The binder covers a helical surface of a DUF305 domain-containing protein from Halomonas, where alanines, isoleucines and a phenylalanine lie among glutamates, a serine and lysines. Every structure and effect on binding described here comes from computation, not experiment.

Target: MPTYTGDPDVDFAQGMIPHHEGAIAMAEIVLAHGEDDEIRQLAEDIIAAQESEIAFLKGWLKRHGY

Starting antibody Fv: VH: EVQLVESGGGLVQPGGSLRLSCAASEFTLSKFLMSWVRQAPGKGLEWVSVIIRRDNTYYADSVKGRFTISRDSSKNTLYLQMNSLRAEDTAVYYCARLSVYYPKDYWGQGTLVTVSS VL: DIQMTQPPSPLFASVGDRVTITCRASQSIDDSLAWYQQKPGKAPKLLIYKASNLASGVPSRFSGSGSETEFTLTISSLQPDDFATYYCQQKFDFPYTFGQGTKVEIK

The two are predicted to dock like this:
């Protein structure tokens, strides 16, 4: 279970990283084993978008002392 | 197939400037983390810079304040503006689409920058 | 910045050997580690991502293990094509630093 700090901005940033990683893991399965071109394209887009958001969230946390 | 093609390398005097370009094909460059990585002759790989979504940028300490990464979505092209060049900036510069999660990276062929008087 | 260390270098080996290359991070990077192969005049080639996942098109004789701060690339039976320089890279936090490289040379 995630441990909340009580600061909603920090709790959002810390909680969203593992949620994004979970979505990426599902998308990776689609890229490895999926057969449909539209779904595979969506999986690639999801990985790209959420990887970039993870990078942003990590940077935000670092700038704010976390 | 995905391709990255660097250009703009060459010989430049210390203190000079150069702009590198990296044209991307078969993917939309602005959707991905895009990086510059360099390798001085006979030396190892050195991460230089990245641009992520919303045009947030990050740099290695060795180039911070002198180099600027940017992109032009309409031309699907990544740039590295290099100012105040020094001899230690001499390297092959690679444009790369790097990811923690994808089973494949994409690298350009590299473009040589030589800083010498 | 997170420092990546690759001792020893160079590494001498013969065709058929089991080769292990280590990489140590100066702080925990979870499993956010990649391994690359590079031959002279060529761009690096991804071998392993997320510490243990084989990249597309990479022969199964390559494998990766480890987490946190200690990581290993293993070549189960060295082939002639495997004489090259190998780099680890952390992708946990910017700057995404590389190790200094380990050159695998013929014994």
């Amino acid at each position: 279970m995630p441990t909340y700090t009580g600061d909603p901005d920090v709790d959002f940033a810390q909680g969203m990283i593992p949620h994004h990683e979970g979505a990426i893991a599902m998308a990776e399965i689609v890229l490895a084993h999926g057969e449909d071109d539209e779904i595979r394209q969506l999986a690639e887009d999801i990985i790209a978008a959420q990887e970039s958001e993870i990078a942003f969230l990590k940077g935000w946390l670092k700038r704010h002392g976390y | 197939e995905v391709q990255l093609v660097e250009s703009g390398g060459g010989l430049v005097q210390p203190g000079g400037s150069l702009r590198l370009s990296c044209a991307a094909s078969e993917f939309t460059l602005s959707k991905f983390l895009m990086s510059w990585v360099r390798q001085a002759p006979g030396k190892g790989l050195e991460w230089v810079s990245v641009i992520i979504r919303r045009d947030n940028t990050y740099y290695a300490d060795s180039v911070k304040g002198r180099f600027t990464i940017s992109r032009d979505s309409s031309k699907n092209t990544l740039y590295l503006q290099m100012n105040s060049l020094r001899a230690e900036d001499t390297a092959v510069y690679y444009c790369a689409r790097l990811s923690v999660y994808y089973p494949k990276d994409y690298w350009g062929q590299g473009t040589l920058v030589t800083v010498s008087s | 910045d997170i420092q990546m260390t690759q001792p020893p270098s160079p590494l001498f080996a013969s065709v058929g050997d089991r080769v292990t290359i280590t990489c140590r991070a100066s702080q925990s990077i979870d499993d956010s580690l990649a391994w690359y192969q590079q031959k002279p005049g060529k761009a690096p080639k991804l071998l392993i991502y997320k510490a243990s996942n084989l990249a597309s098109g990479v022969p199964s004789r390559f494998s990766g293990s480890g987490s946190e701060t200690e990581f290993t690339l293993t070549i189960s039976s060295l082939q002639p094509d495997d004489f090259a320089t190998y780099y680890c890279q952390q992708k946990f936090d910017f700057p995404y630093t590389f190790g200094q490289g380990t050159k695998v040379e013929i014994k």

Binder residues are marked HC (heavy chain) or LC (light chain) and numbered sequentially along each chain. At the start, CDR-H3 gathers around target E51, CDR-H1 and CDR-H2 follow the target from D45 to F56, and CDR-L3 reaches target K58 and K62.

## Step 1: three aromatic residues

The replacements are HC F32→V, Y101→F and Y102→F. HC F32 rests on target A48, and HC Y101 on target I24 and E51. HC Y102 lies against target E44 and I47 and hydrogen-bonds to the E44 backbone.

When these are applied, contact with the target should weaken, by the prediction. The packing survives, and HC F102 adds target L31, but without a hydroxyl it loses the E44 bond. A backbone hydrogen bond from LC F92 to target K58 also goes. These polar losses may outweigh the added packing.

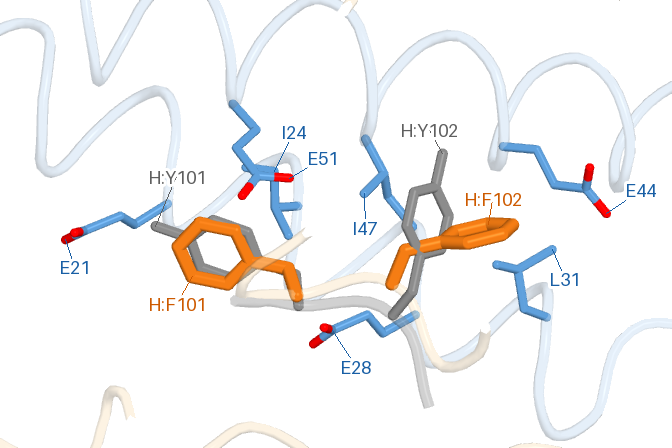
HC Y101→F and Y102→F near target I24, E44, I47 and E51, with old side chains gray, new ones orange and target residues blue. Each close-up shows one of several predicted models, with close polar atoms joined by dashes; the text counts only contacts that most of the models share.

## Step 2: HC 52

HC I52→L alters a CDR-H2 residue that sits against target A55 and F56. Bottom line: improved predicted binding, and this becomes the running best.

Leucine touches the same two residues, so the contacts do not explain the gain. Branching farther from the backbone may let it fit this nonpolar patch more comfortably.

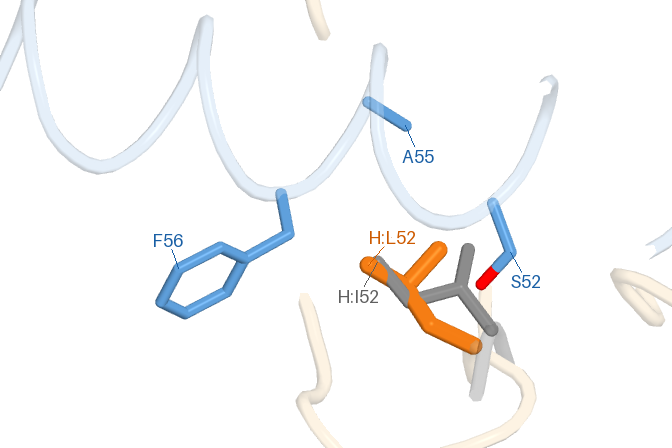
HC I52→L beside target S52, A55 and F56.

## Step 3: LC 92

LC F92→Y adds a hydroxyl to a CDR-L3 residue whose backbone hydrogen-bonds to target K58. Applied to the running best, it is computed to be roughly binding-neutral and is not kept.

Tyrosine makes the same bond, which presumably depends little on the tip of the ring.

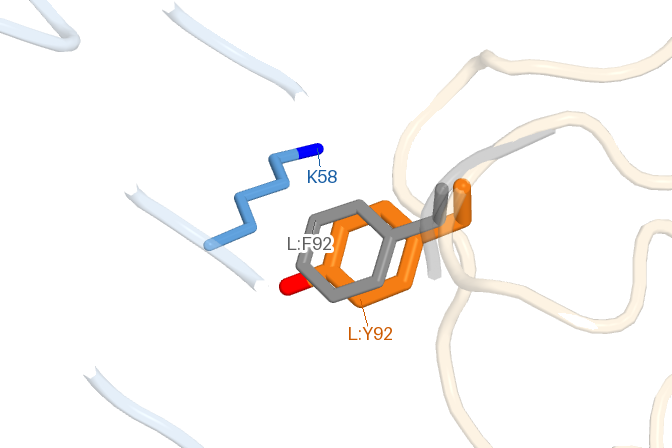
LC F92→Y beside target K58.

## Step 4: HC 32, 52 and 99

HC F32→Y, L52→G and S99→K come together. HC F32 touches target A48, HC L52 covers target A55 and F56, and HC S99 in CDR-H3 hydrogen-bonds to target E51.

After these replacements, the binder is expected to show a large loss in affinity relative to the running best. The variant cannot be placed reliably on the target, so its contacts are unknown. Glycine removes a packing side chain and lysine may be too long for the serine's site, but neither is tested alone.

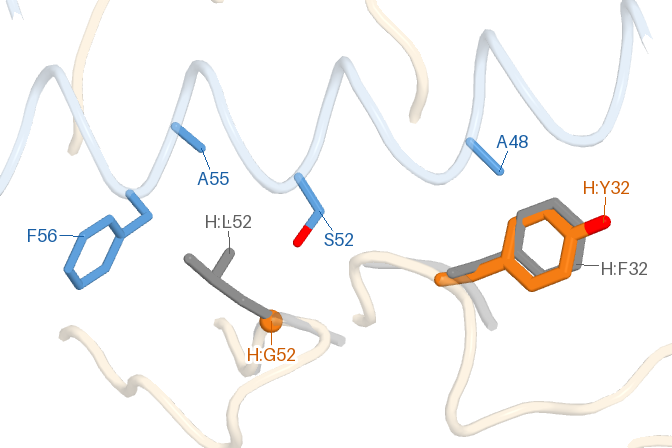
HC L52→G and F32→Y, overlaid on the earlier design's pose, near target A48, S52, A55 and F56.

## Step 5: HC 33, 53 and 56

This step combines HC L33→F in CDR-H1 with HC R53→Q and N56→T in CDR-H2. HC L33 contacts target E51 and S52, and HC N56 meets target F56. HC R53 lies against target A49 and S52, with a backbone hydrogen bond to the latter.

According to the prediction, the variant binds far worse than the running best. HC F33 keeps its partners, while HC Q53 still touches target S52 but bonds to the target A48 backbone instead. HC T56 makes no lasting contact, HC L52 loses target F56, and LC F94 loses target A55. Loosening around that nonpolar patch is a plausible cause.

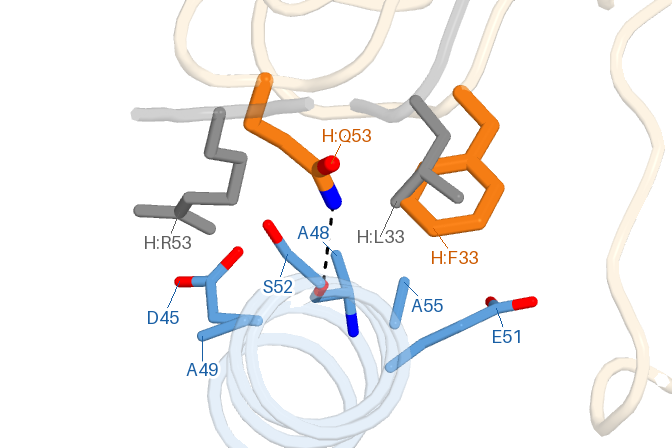
HC R53→Q and L33→F near target A48, A49, E51 and S52.

## Step 6: LC 94

LC F94→L removes a CDR-L3 ring that rests on target A55. Binding to the target is examined, and the computed result is near parity with the running best, so phenylalanine stays.

Leucine gives up that packing and makes a backbone hydrogen bond to target K62. The two changes may offset each other.

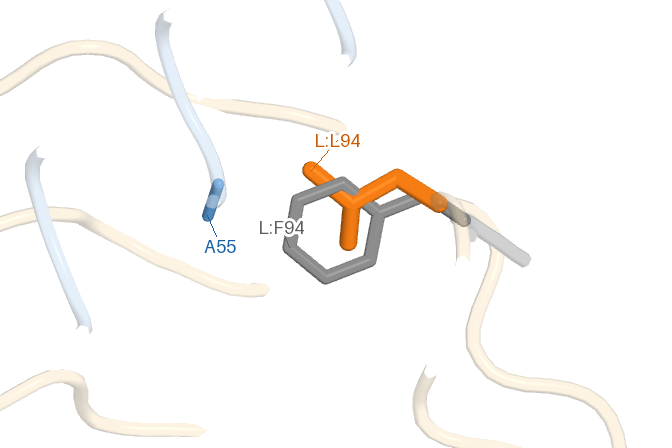
LC F94→L beside target A55.

## Step 7: HC 99

HC S99→I puts a branched hydrocarbon where serine hydrogen-bonds to target E51. When it is applied, modelled contact with the target weakens sharply.

Isoleucine only grazes target I47 and E51, and new packing of HC V100 against E51 does not compensate. The likely cost is a carboxylate deprived of its hydroxyl partner.

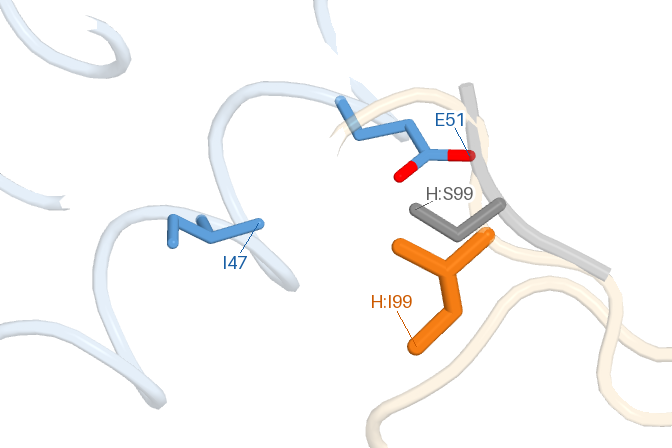
HC S99→I beside target I47 and E51.

## Step 8: HC 52, HC 99 and LC 94

The replacements are HC L52→E, HC S99→N and LC F94→I. The old residues touch target A55 and F56, target E51, and target A55, respectively. Bottom line: much poorer predicted binding.

No trustworthy arrangement of the complex emerges. A charge facing the nonpolar patch could be costly, and asparagine may not reproduce serine's bonding geometry, but both ideas are conjecture.

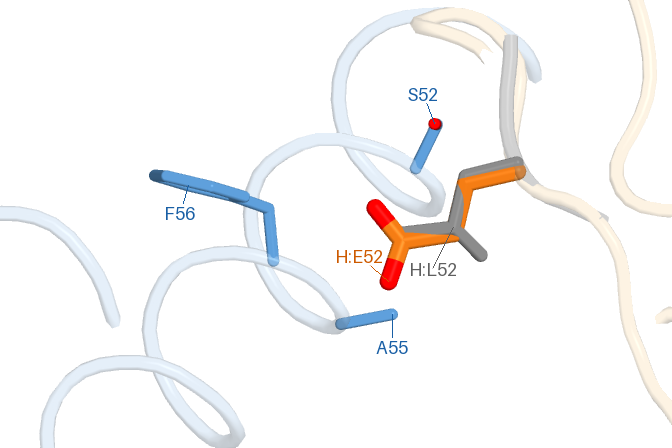
HC L52→E, overlaid on the earlier design's pose, near target S52, A55 and F56.

## Step 9: HC 56, HC 99 and LC 49

HC N56→F and S99→G join the framework replacement LC Y49→F. HC N56 leans on target F56, HC S99 bonds to target E51, and LC Y49 just brushes target E28.

Applied to the running best, the set strongly disfavors binding in the model. The new HC ring meets target F56, and LC F49 stays peripheral. HC Y102 trades packing on target L31 for a bond to the target A48 backbone. HC G99 cannot supply serine's hydrogen bond, which, given step 7, is the likeliest cause.

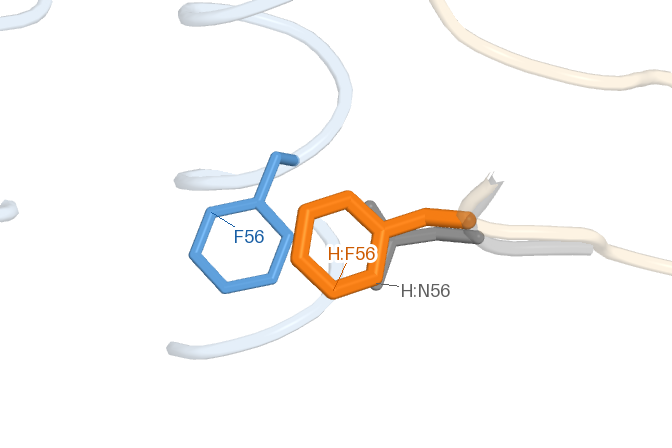
HC N56→F beside target F56.

## Step 10: HC 53, 102 and 104

HC R53→V comes with HC Y102→R and K104→R in CDR-H3. In the running best, HC R53 contacts target A49 and S52, HC Y102 touches target L31 and E44, and HC K104 has no stable target partner.

After these replacements, the binder shows a predicted gain in affinity, and all three are carried forward. HC V53 retains the packing and backbone hydrogen bond at target S52, so neither requires arginine. HC R102 lies on target I47, and HC R104 still has no steady contact. Placing positive charge nearer the target's glutamates might help, but the contacts do not single out a cause.

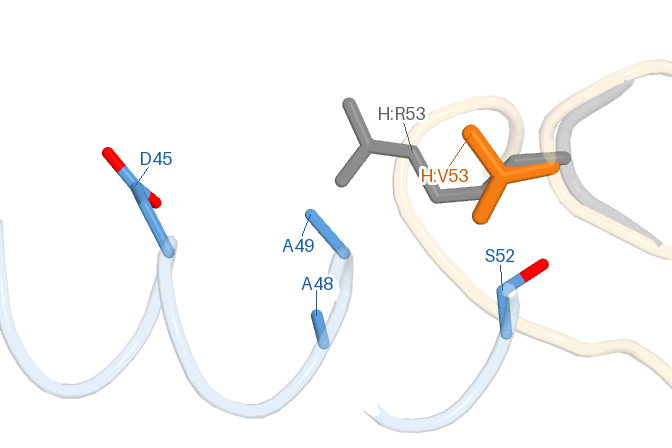
HC R53→V near target D45, A48, A49 and S52.

## Step 11: HC 52, HC 101 and LC 93

This step makes HC L52→M, HC Y101→V and LC D93→S. HC L52 covers target A55 and F56, HC Y101 spans target I24 and E51, and LC D93 forms a salt bridge with target K62.

According to the prediction, the variant binds much worse than the running best. Methionine keeps both partners. HC V101 touches target E51 and bonds to it through the backbone but misses target I24, and LC S93 scarcely reaches target K62. Losing both ring and charge pair probably matters, even though HC K31 gains a salt bridge to target D45.

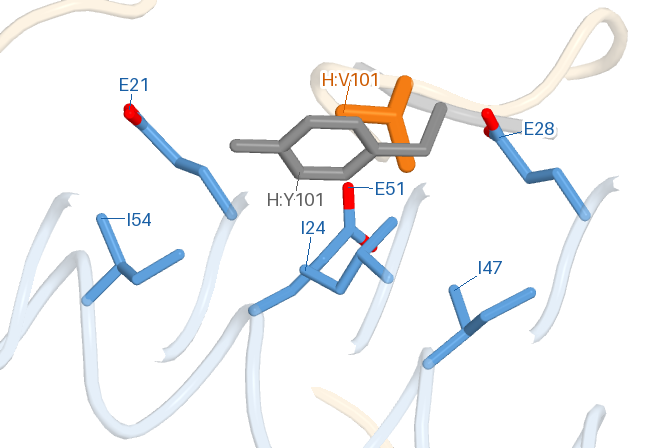
HC Y101→V near target I24, I47, E51 and I54.

## Step 12: HC 33, 56 and 102

The replacements are HC L33→K, N56→Y and R102→V. The old residues rest on target E51 and S52, target F56, and target I47, respectively. The computed result for binding is a large loss relative to the running best.

The contacts look favorable: HC K33 forms a salt bridge with target E51 while leaving S52, HC Y56 meets target F56, and HC V102 touches target E28 and I47. They do not explain the loss, though burying lysine may cost more than its salt bridge returns.

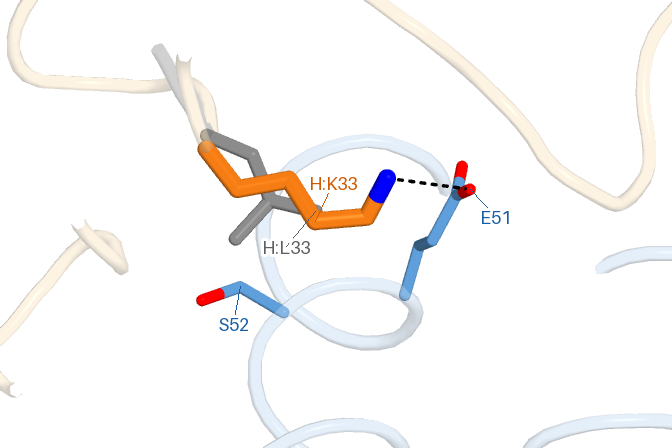
HC L33→K beside target E51 and S52.

## Step 13: HC 33

HC L33→F now comes alone, enlarging the side chain against target E51 and S52. When it is applied, contact with the target is predicted to weaken.

Phenylalanine keeps the same partners, so the ring may simply crowd the site. The loss is smaller than in step 5, suggesting that the other replacements there contributed, although the background differs.

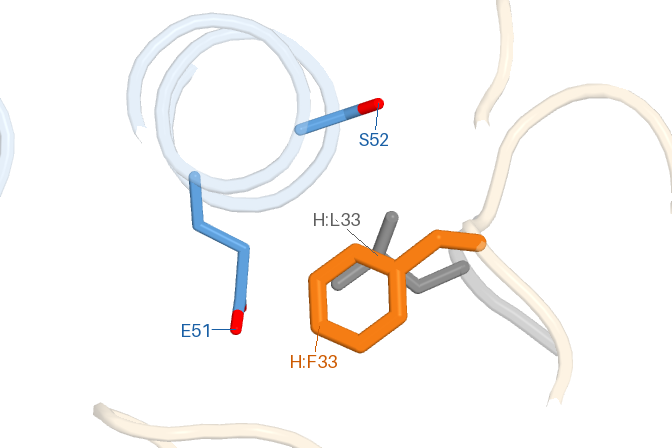
HC L33→F beside target E51 and S52.

## Step 14: HC 54, 56 and 58

HC R54→N, N56→S and Y58→D all fall in CDR-H2. HC R54 skims target S52 and E53, HC N56 rests on target F56, and HC Y58 lightly brushes target A55, F56, G59 and R63.

Bottom line: improved predicted binding, and the variant becomes the running best. HC S56 stays against target F56, HC N54 grazes it, and HC D58 has no persistent contact. HC L33 loses its packing on target E51 and S52. The contacts do not account for the gain, though a less bulky, more negative loop might sit better near target R63.

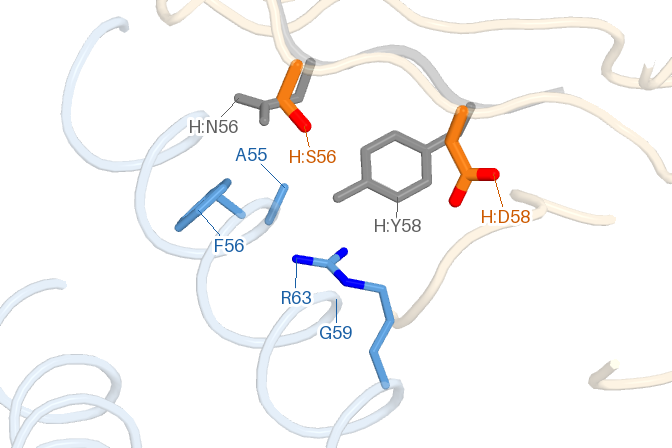
HC Y58→D and N56→S near target A55, F56, G59 and R63.

## Step 15: HC 100

HC V100→R changes a CDR-H3 residue whose backbone hydrogen-bonds to target E51. Applied to the running best, it is about binding-neutral in the model, and valine stays.

Arginine keeps that bond and adds a salt bridge to target E21, while HC Y101 gains target E28. The arginine also approaches the positive target K58, and repulsion may cancel the benefit.

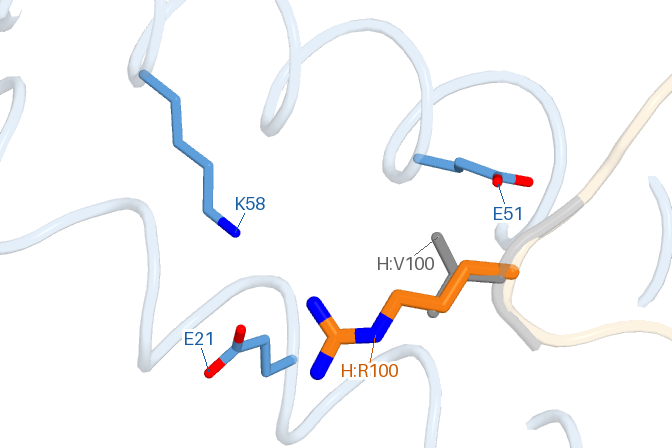
HC V100→R near target E21, E51 and K58.

## The resulting design

The overall best is the step 14 design, predicted to bind far better than the start, with a confidently modelled interface. It carries HC I52→L, R53→V, R54→N, N56→S, Y58→D, Y102→R and K104→R, and its LC is unchanged.

Final design: VH: EVQLVESGGGLVQPGGSLRLSCAASEFTLSKFLMSWVRQAPGKGLEWVSVILVNDSTDYADSVKGRFTISRDSSKNTLYLQMNSLRAEDTAVYYCARLSVYRPRDYWGQGTLVTVSS VL: DIQMTQPPSPLFASVGDRVTITCRASQSIDDSLAWYQQKPGKAPKLLIYKASNLASGVPSRFSGSGSETEFTLTISSLQPDDFATYYCQQKFDFPYTFGQGTKVEIK

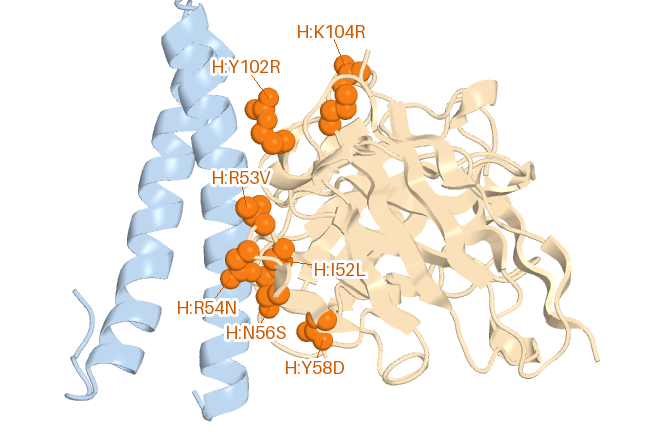
The whole final complex, with the target pale blue, the binder pale orange and side chains that differ from the start as orange spheres.

## What this target wants

At target E51, the predictions favor a small hydroxyl side chain at HC 99, supported by the HC 100 backbone. Every variant lacking that serine fares far worse, although only isoleucine is tested alone. On target A55 and F56, they favor leucine over isoleucine at HC 52.

The favored interface also keeps HC F32 on target A48, HC Y101 across target I24 and E51, and LC D93 paired with target K62. It places HC V53 on target S52, HC S56 on target F56 and HC R102 on target I47. All of these preferences rest on grouped replacements. LC 92, LC 94 and HC 100 each tolerate the single replacement tried alone, with a backbone hydrogen bond to the target in each variant.

The predictions argue against an aromatic ring at HC 33 and, less directly, against lysine there, glycine or a charge at HC 52, and removing the HC 101 ring together with the LC 93 charge. An added salt bridge is no assurance of better predicted binding, particularly beside a like charge.